User: The target is a bacterial pyruvate:ferredoxin oxidoreductase core domain-containing protein.
Target sequence: MQEGGLEKHNLVLQKKYARIESREQRWEGLFAKDAEVILVAYGTMSRIARSAIRRLRAKGRNVGLIRPITLWPFPRKIFERVKSVGSRVKFLVVEMSYGQMLEDVLLAVNGKFPVEFLGRAGGGIPGEDEIIEKVTKGY
Starting antibody Fv: VH: EVQLQQSGAELVRPGALVKLSCKASGFTNNNYLIHWVKQRPEQGLEWIGWIYIGQGNTIYDPRFRGKASITADTSSNTAYLQLSSLTSEDAAVYYCATLTLRSPAARSYWGQGTTLTVSA VL: DIQMTQSPSSLFASLGGKVTITCKASQDINKYLAWFQHKPGKGPRLLIHYASNLQPGIPSRFSGSGSGRDYSFSISNLEPEDIATYYCLQSSSSYTFGGGTKLEIK

The two are predicted to dock like this:
């Protein structure tokens, strides 16, 4: 194999992956701009998270949601856009799996904000009350 | 660049307890996971679980609950795998790793492995 | 949990030849499949992620494909440094390795 040929192939691949990542990210945000806590959830967990958010906001807590729509590529842009103005923001990742989304969120946040985790390995579903307790206890 | 440095080989007796270490360097923050993986001769690789260094959360494969305990010391960026009630089935090479596999920027970093021998 | 069936368990091939390894998942894993190369005395090396995406620094003679439950991995123009054990890993739900394929060159 020619060394110059391998380098050219790697550059083409890096460019392709960068285009995919830049163009195909999709997400939905709810109350995320002013939140003190941003829940991260998709699928079934996003519906449970929305219910928890309604109850938390009724109690005066500024809680928002980021719902990734594409998991490949993971929508890291929305996490890069988060700013803390006057107060600290933290994330709470809620998932039914083995931390697969937690790792993607950790990479996207890149240490800028605290990231907490609520998961149910083995098929259990975190409930609305568990999310509320985690948010209020971690206040 | 991220590097994972594992502790040296261990020779232990059945029924004993052992604690293996994995020191991470090259991370700029505590927001990462360390996975543990077991390799027995002729059995291939088995995922044990992970620890979230920054928050202390752990998740285990059900086959390792009660056998494995994963902890960390964030001040030294070191993860630990503790194995209890050792039997010959625990004799293996144990790896620590990062496994960010669901991103276009997927990466994995692996330690060199720690050989655990269990003998009477 | 998701089971991964990797075939074959061992292969013999000639320099310059081509080999293909398969992994079949017990359920749809949505392309969350990676391929690793493992040599004695070292940790595994990530070659391919998301079924077909080649890692930086990995030669283009390595390739992967598949979707749903069925995935394949190929090495063309085999070189002596390709002697290794190869594993698939699904990360759709939990983490499950295939049984591995030992590649030897005659």
């Amino acid at each position: 194999m020619q060394e110059g040929g391998l380098e050219k192939h790697n550059l083409v691949l890096q460019k392709k992956y960068a285009r995919i990542e830049s163009r195909e990210q999709r997400w939905e945000g709810l109350f995320a701009k002013d939140a003190e806590v941003i829940l991260v959830a998709y699928g079934t967990m996003s519906r449970i998270a929305r219910s928890a958010i309604r109850r938390l906001r009724a109690k005066g807590r500024n809680v928002g949601l980021i719902r990734p729509i594409t998991l490949w590529p993971f929508p890291r842009k929305i996490f890069e856009r988060v700013k803390s103005v006057g107060s600290r923001v933290k994330f709470l990742v809620v998932e039914m799996s083995y931390g697969q989304m937690l790792e993607d969120v950790l990479l996207a946040v890149n240490g800028k904000f605290p990231v907490e985790f609520l998961g149910r390995a083995g098929g259990g579903i975190p409930g609305e009350d568990e999310i509320i307790e985690k948010v209020t206890k971690g206040y | 660049e991220v590097q994972l440095q594992q502790s040296g080989a261990e020779l232990v007796r059945p029924g004993a307890l052992v604690k293996l270490s994995c020191k991470a360097s090259g991370f700029t923050n505590n927001n990462y996971l360390i996975h543990w993986v077991k390799q027995r001769p002729e059995q291939g690789l088995e995922w044990i679980g992970w620890i979230y260094i920054g928050q202390g959360n752990t998740i285990y494969d059900p086959r390792f609950r009660g056998k494995a305990s994963i902890t960390a010391d964030t001040s030294s960026n070191t993860a630990y795998l503790q194995l209890s009630s050792l039997t010959s089935e625990d004799a293996a090479v144990y790896y620590c790793a990062t496994l960010t596999l669901r991103s276009p920027a997927a990466r994995s970093y692996w330690g060199q492995g720690t050989t655990l021998t269990v003998s009477a | 949990d998701i089971q991964m069936t990797q075939s074959p368990s061992s292969l013999f091939a000639s320099l310059g030849g081509k080999v293909t390894i398969t992994c079949k998942a017990s359920q749809d894993i949505n392309k969350y499949l990676a391929w690793f190369q493992h040599k004695p005395g070292k940790g595994p090396r990530l070659l391919i992620h998301y079924a077909s995406n080649l890692q930086p620094g990995i030669p283009s003679r390595f390739s992967g494909s598949g979707s749903g439950r069925d995935y394949s991995f190929s090495i063309s123009n085999l070189e002596p440094e390709d002697i290794a054990t190869y594993y698939c890993l699904q990360s759709s739900s939990s983490y499950t390795f295939g049984g591995g394929t030992k590649l030897e060159i005659k």

Advisor: All structures and binding outcomes here come from computational prediction, not from measurement.

User: Numbering each chain sequentially, what does heavy-chain I59Y do?

Advisor: Ile59 in CDR-H2 rests against target Tyr98 and Phe117. Predicted binding is weaker with tyrosine, so the starting design remains the parent. The ring keeps those partners and hydrogen-bonds to the backbone of target Gly119 and Arg120, but may be too bulky here.

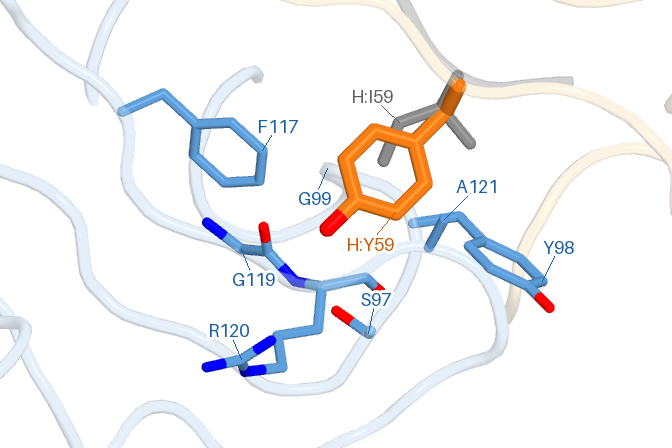
Heavy-chain I59Y near target Tyr98, Phe117 and Arg120, with the old side chain gray, the new one orange and the target blue. In every panel, a dashed line is a polar contact in that particular model; a bond that most other predictions lack is treated as absent in the text.

User: What about heavy-chain N31F with light-chain S94Y?

Advisor: Asn31 in CDR-H1 touches target Leu106 and hydrogen-bonds to the Phe113 backbone. Ser94 in CDR-L3 meets target Tyr98 and bonds through its backbone to Gln100. This mutant ranks far lower and is dropped. Tyr94 preserves serine's contacts, while Phe31 moves onto target Gly111 and Pro114. Its inability to hydrogen-bond may matter, though either substitution could be responsible.

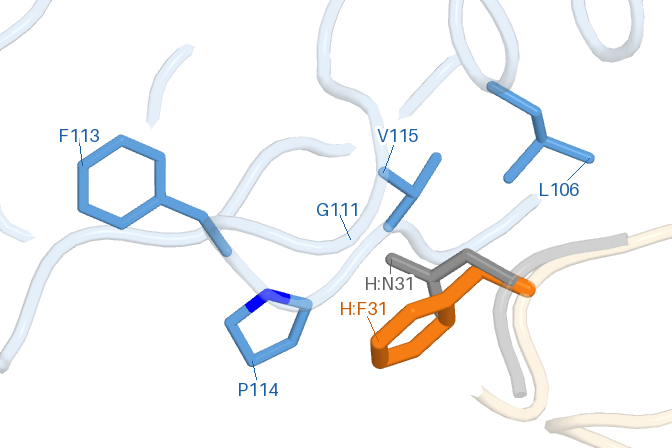
Heavy-chain N31F near target Gly111, Phe113 and Pro114.

User: And heavy-chain P104E with light-chain L54R?

Advisor: Pro104 in CDR-H3 lies against target Glu21, Trp72 and Pro73. Leu54 in CDR-L2 touches target Leu13 and bonds through its backbone to Tyr17. The mutant ranks about level with the parent, which stays. Glu104 retains Trp72 but approaches the like-charged target Glu24, and Arg54 finds no steady partner. The contacts don't explain why this is tolerated.

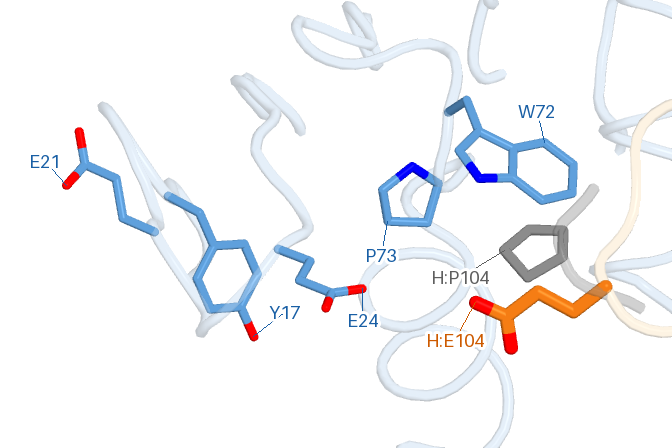
Heavy-chain P104E near target Glu21, Glu24 and Trp72.

User: How does heavy-chain I59V/light-chain P56L fare?

Advisor: Ile59 contacts target Tyr98 and Phe117, while Pro56 in CDR-L2 only grazes target Asn10 and Gln14. Predicted binding is essentially unchanged, and neither substitution is kept. The shorter Val59 loses Phe117 and Leu56 settles against Gln14, so small effects may cancel.

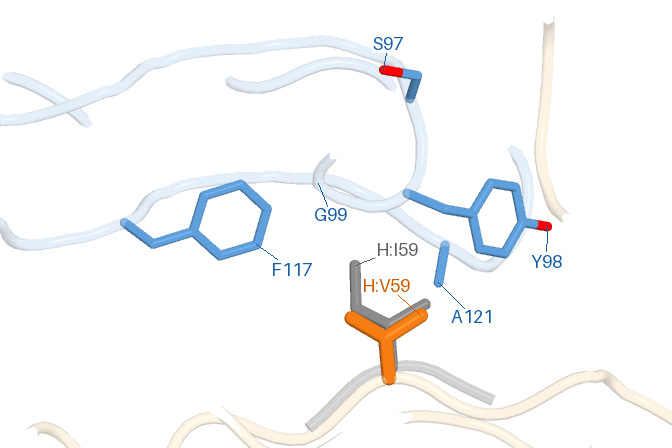
Heavy-chain I59V near target Tyr98 and Phe117.

User: What happens with heavy-chain Y52W/light-chain S94Q?

Advisor: Tyr52 in CDR-H2 covers target Leu102, Leu106 and Val115 and hydrogen-bonds to the Val115 backbone. Ser94 has its contacts with target Tyr98 and Gln100. The pair scores below the parent and is discarded. Trp52 covers the same hydrophobic patch without the hydrogen bond, and Gln94 loses the bond to Gln100. Either loss could contribute.

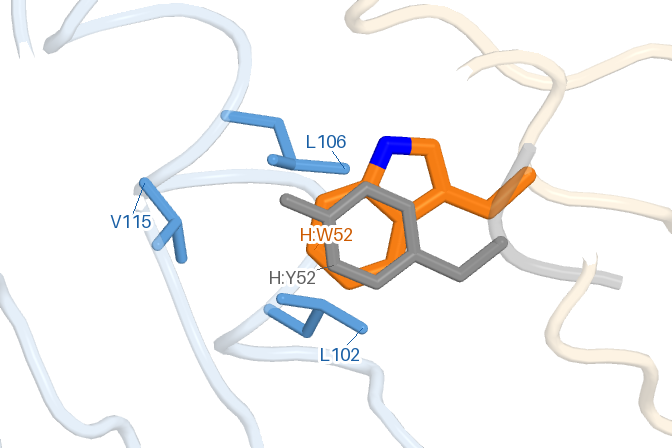
Heavy-chain Y52W near target Leu102, Leu106 and Val115.

User: And heavy-chain I59F alone?

Advisor: This again replaces the isoleucine beside target Tyr98 and Phe117. It ranks lower, so isoleucine stays. Phenylalanine also reaches target Gly119, Arg120 and Ala121. Since both rings add contacts yet fare worse, the site probably prefers a compact aliphatic side chain.

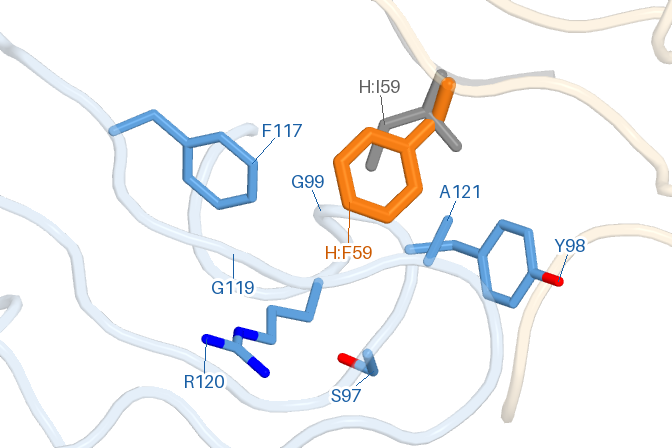
Heavy-chain I59F near target Tyr98, Phe117 and Ala121.

User: What does heavy-chain N31Q/Q55E do?

Advisor: Asn31 contacts target Leu106 and the Phe113 backbone, and Gln55 in CDR-H2 skims target Val115 and Glu116. The computed effect is neutral, leaving the parent in place. Gln31 preserves asparagine's interactions. Glu55 forms a salt bridge with target Lys134 and bonds to the Phe117 backbone, but repulsion from Glu116 may offset that.

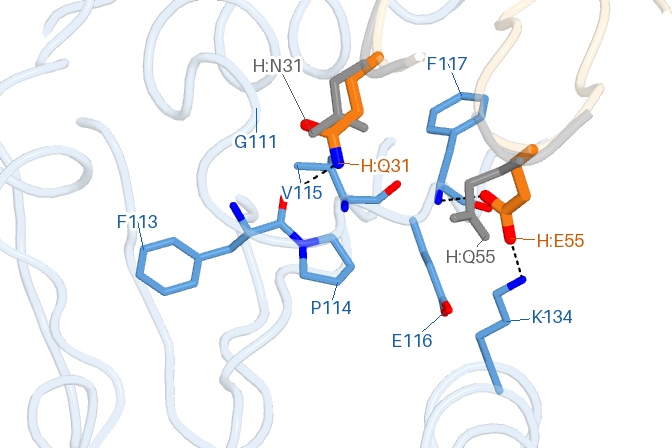
Heavy-chain N31Q/Q55E near target Phe113, Glu116, Phe117 and Lys134.

User: How about heavy-chain T100A?

Advisor: Thr100 in CDR-H3 makes only slight contact with target Leu107. Predicted binding is stronger with alanine, and this mutant becomes the parent. Ala100 merely brushes target Glu103 and Leu107, so contacts offer little explanation. Removing a branched side chain may let the loop settle more easily.

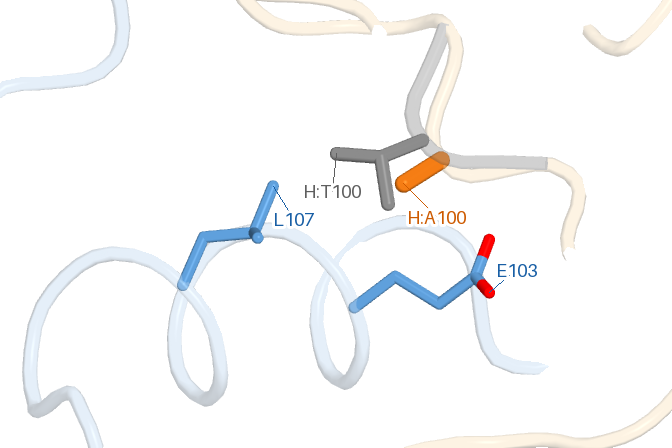
Heavy-chain T100A near target Glu103 and Leu107.

User: And light-chain L54R by itself?

Advisor: In this parent, Leu54 touches target His9 and Leu13 and bonds through its backbone to Tyr17. The mutant scores about the same and is not kept. Arginine hardly reaches these residues, suggesting that leucine's contacts with this helix contribute little.

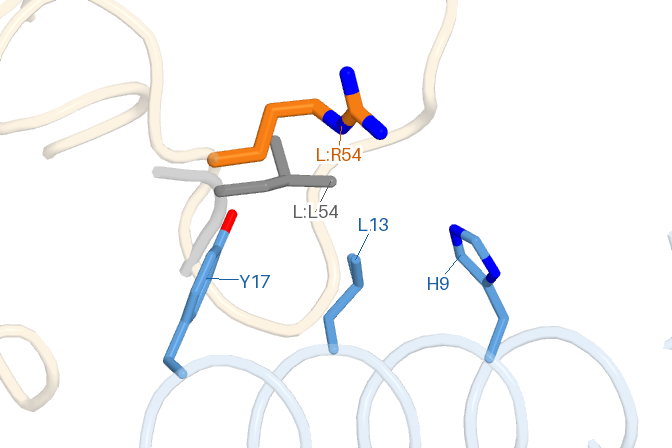
Light-chain L54R near target His9, Leu13 and Tyr17.

User: What comes of heavy-chain N31Q/R102L?

Advisor: Asn31 meets target Leu106 and Phe113, while Arg102 in CDR-H3 touches target Gln100 and forms a salt bridge with Asp104. The pair is computed to be favorable, and both substitutions carry forward. Gln31 bonds to the backbone of target Gly111 and Phe113. Leu102 nestles among target Leu71, Phe74, Met101 and Asp104, its backbone bonding to Phe74 and Asp104. This closer seating may outweigh the lost salt bridge, though neither substitution is tested alone.

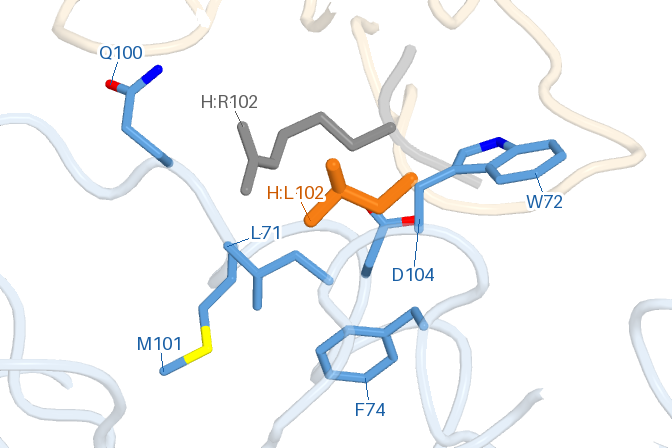
Heavy-chain R102L near target Leu71, Phe74, Met101 and Asp104.

User: What about heavy-chain Q55T/L102S?

Advisor: Gln55 skims target Val115 and Glu116, and Leu102 occupies the site beside target Leu71, Phe74 and Met101. The ranking hardly moves, so the parent stays. Thr55 grazes Val115, while Ser102 gives up the hydrophobic contacts and hydrogen-bonds to target Asp104. Leucine's packing therefore seems dispensable, and shedding arginine may have mattered more.

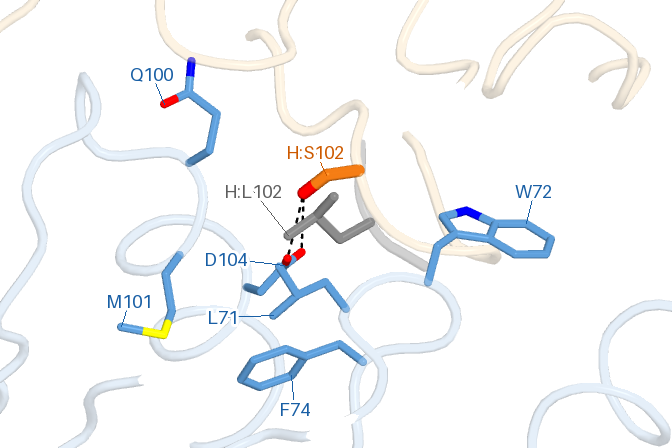
Heavy-chain L102S near target Phe74, Met101 and Asp104.

User: And heavy-chain Y52H/S103D?

Advisor: Tyr52 contacts target Leu106 and Val115, bonding to the latter's backbone. Ser103 in CDR-H3 hydrogen-bonds to target Glu21. This combination is computed to be unfavorable and is set aside. His52 retains only Leu106. Asp103 gains a salt bridge with target Arg76 but brings negative charge close to Glu21. Lost anchoring and repulsion are both plausible causes.

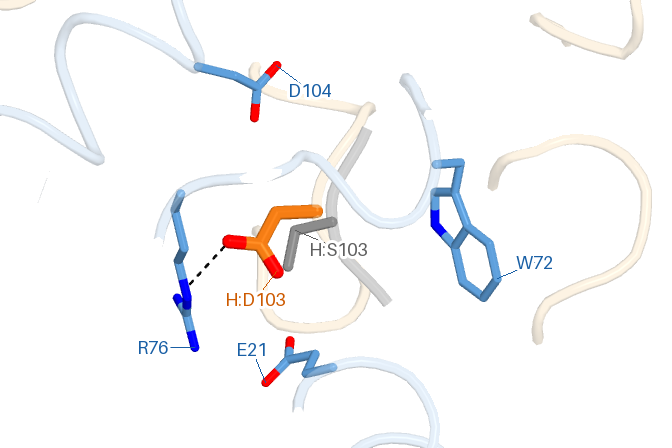
Heavy-chain S103D near target Glu21 and Arg76.

User: How does light-chain N53Y/S94G do?

Advisor: Asn53 in CDR-L2 touches target Tyr17 and Trp72, and Ser94 contacts target Tyr98 and Gln100. The mutant scores above the parent and replaces it. Tyr53 spans target Lys16, Tyr17 and Trp72. Gly94 largely withdraws from the target, while light-chain Tyr32 gains contact with Gln100. Broader aromatic packing may help, but glycine could share the credit.

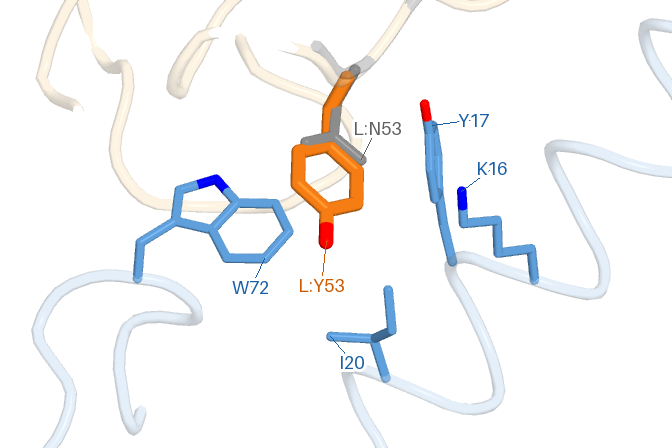
Light-chain N53Y near target Lys16, Tyr17 and Trp72.

User: What if light-chain Y53D follows?

Advisor: Tyr53 lies across target Lys16, Tyr17 and Trp72. With aspartate, predicted binding is weaker, so tyrosine stays. Asp53 forms a salt bridge with Lys16 and keeps Trp72 but loses Tyr17. This surface apparently values a ring over a complementary charge.

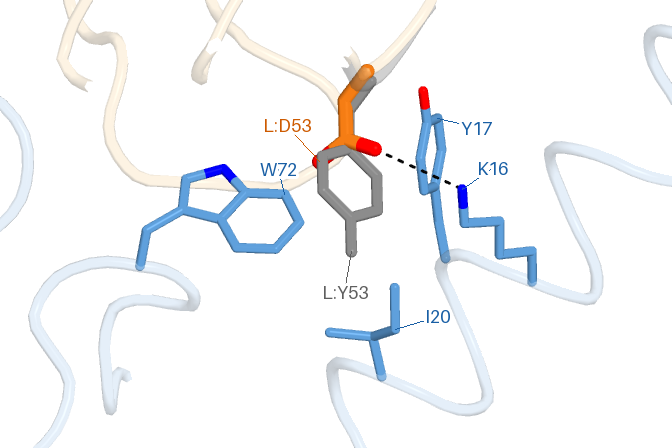
Light-chain Y53D near target Lys16, Tyr17 and Trp72.

User: And heavy-chain Y32V/light-chain S92N?

Advisor: Tyr32 in CDR-H1 just brushes target Leu106, as Ser92 in CDR-L3 does target Gln100. The mutant ranks alongside the parent and is not adopted. Both replacements remain marginal contacts, which probably explains the tolerance.

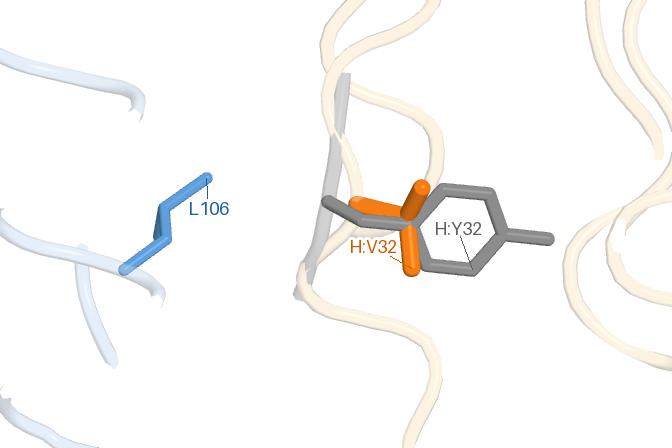
Heavy-chain Y32V near target Leu106.

User: Which design ranks highest overall, and what does this target want?

Advisor: The best carries heavy-chain N31Q/T100A/R102L and light-chain N53Y/S94G. It ranks far above the start, with a confidently predicted interface.
Final sequence: VH: EVQLQQSGAELVRPGALVKLSCKASGFTNNQYLIHWVKQRPEQGLEWIGWIYIGQGNTIYDPRFRGKASITADTSSNTAYLQLSSLTSEDAAVYYCATLALLSPAARSYWGQGTTLTVSA VL: DIQMTQSPSSLFASLGGKVTITCKASQDINKYLAWFQHKPGKGPRLLIHYASYLQPGIPSRFSGSGSGRDYSFSISNLEPEDIATYYCLQSSSGYTFGGGTKLEIK

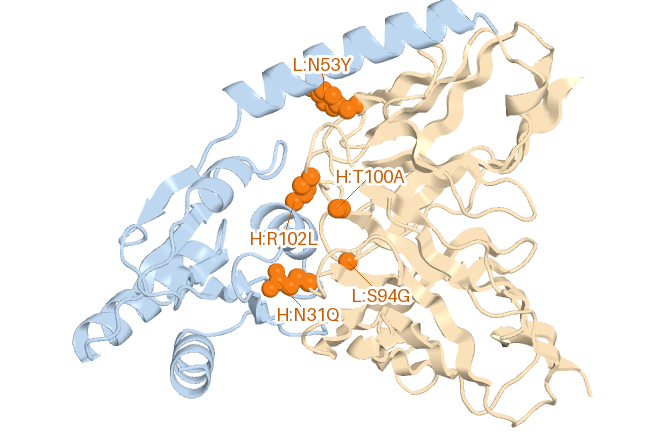
The final complex, with the target pale blue, the binder pale orange and side chains that differ from the start as orange spheres.

The predictions favor hydrophobic coverage edged with hydrogen bonds to the target's backbone. On the heavy chain, that means Tyr52 against target Leu106 and Val115, a compact aliphatic residue at 59 beside target Tyr98 and Phe117, and an amide at 31 near target Phe113. Heavy-chain Trp50 and His35, never varied, contact the target's Phe117 and Glu103 respectively.

In CDR-H3, the favored pattern is a small alanine at 100 and an uncharged residue at 102, leucine or serine, beside target Asp104. On the light chain, it is tyrosine at 53 against target Tyr17 and Trp72, accompanied by glycine at 94.

The predictions disfavor rings at heavy-chain 59 and aspartate at light-chain 53. Paired substitutions also suggest caution about replacing heavy-chain Tyr52, placing phenylalanine at heavy-chain 31 or aspartate at heavy-chain 103, and enlarging light-chain 94. No mutant that adds a salt bridge ranks higher, so charge pairing alone looks a poor guide for this surface.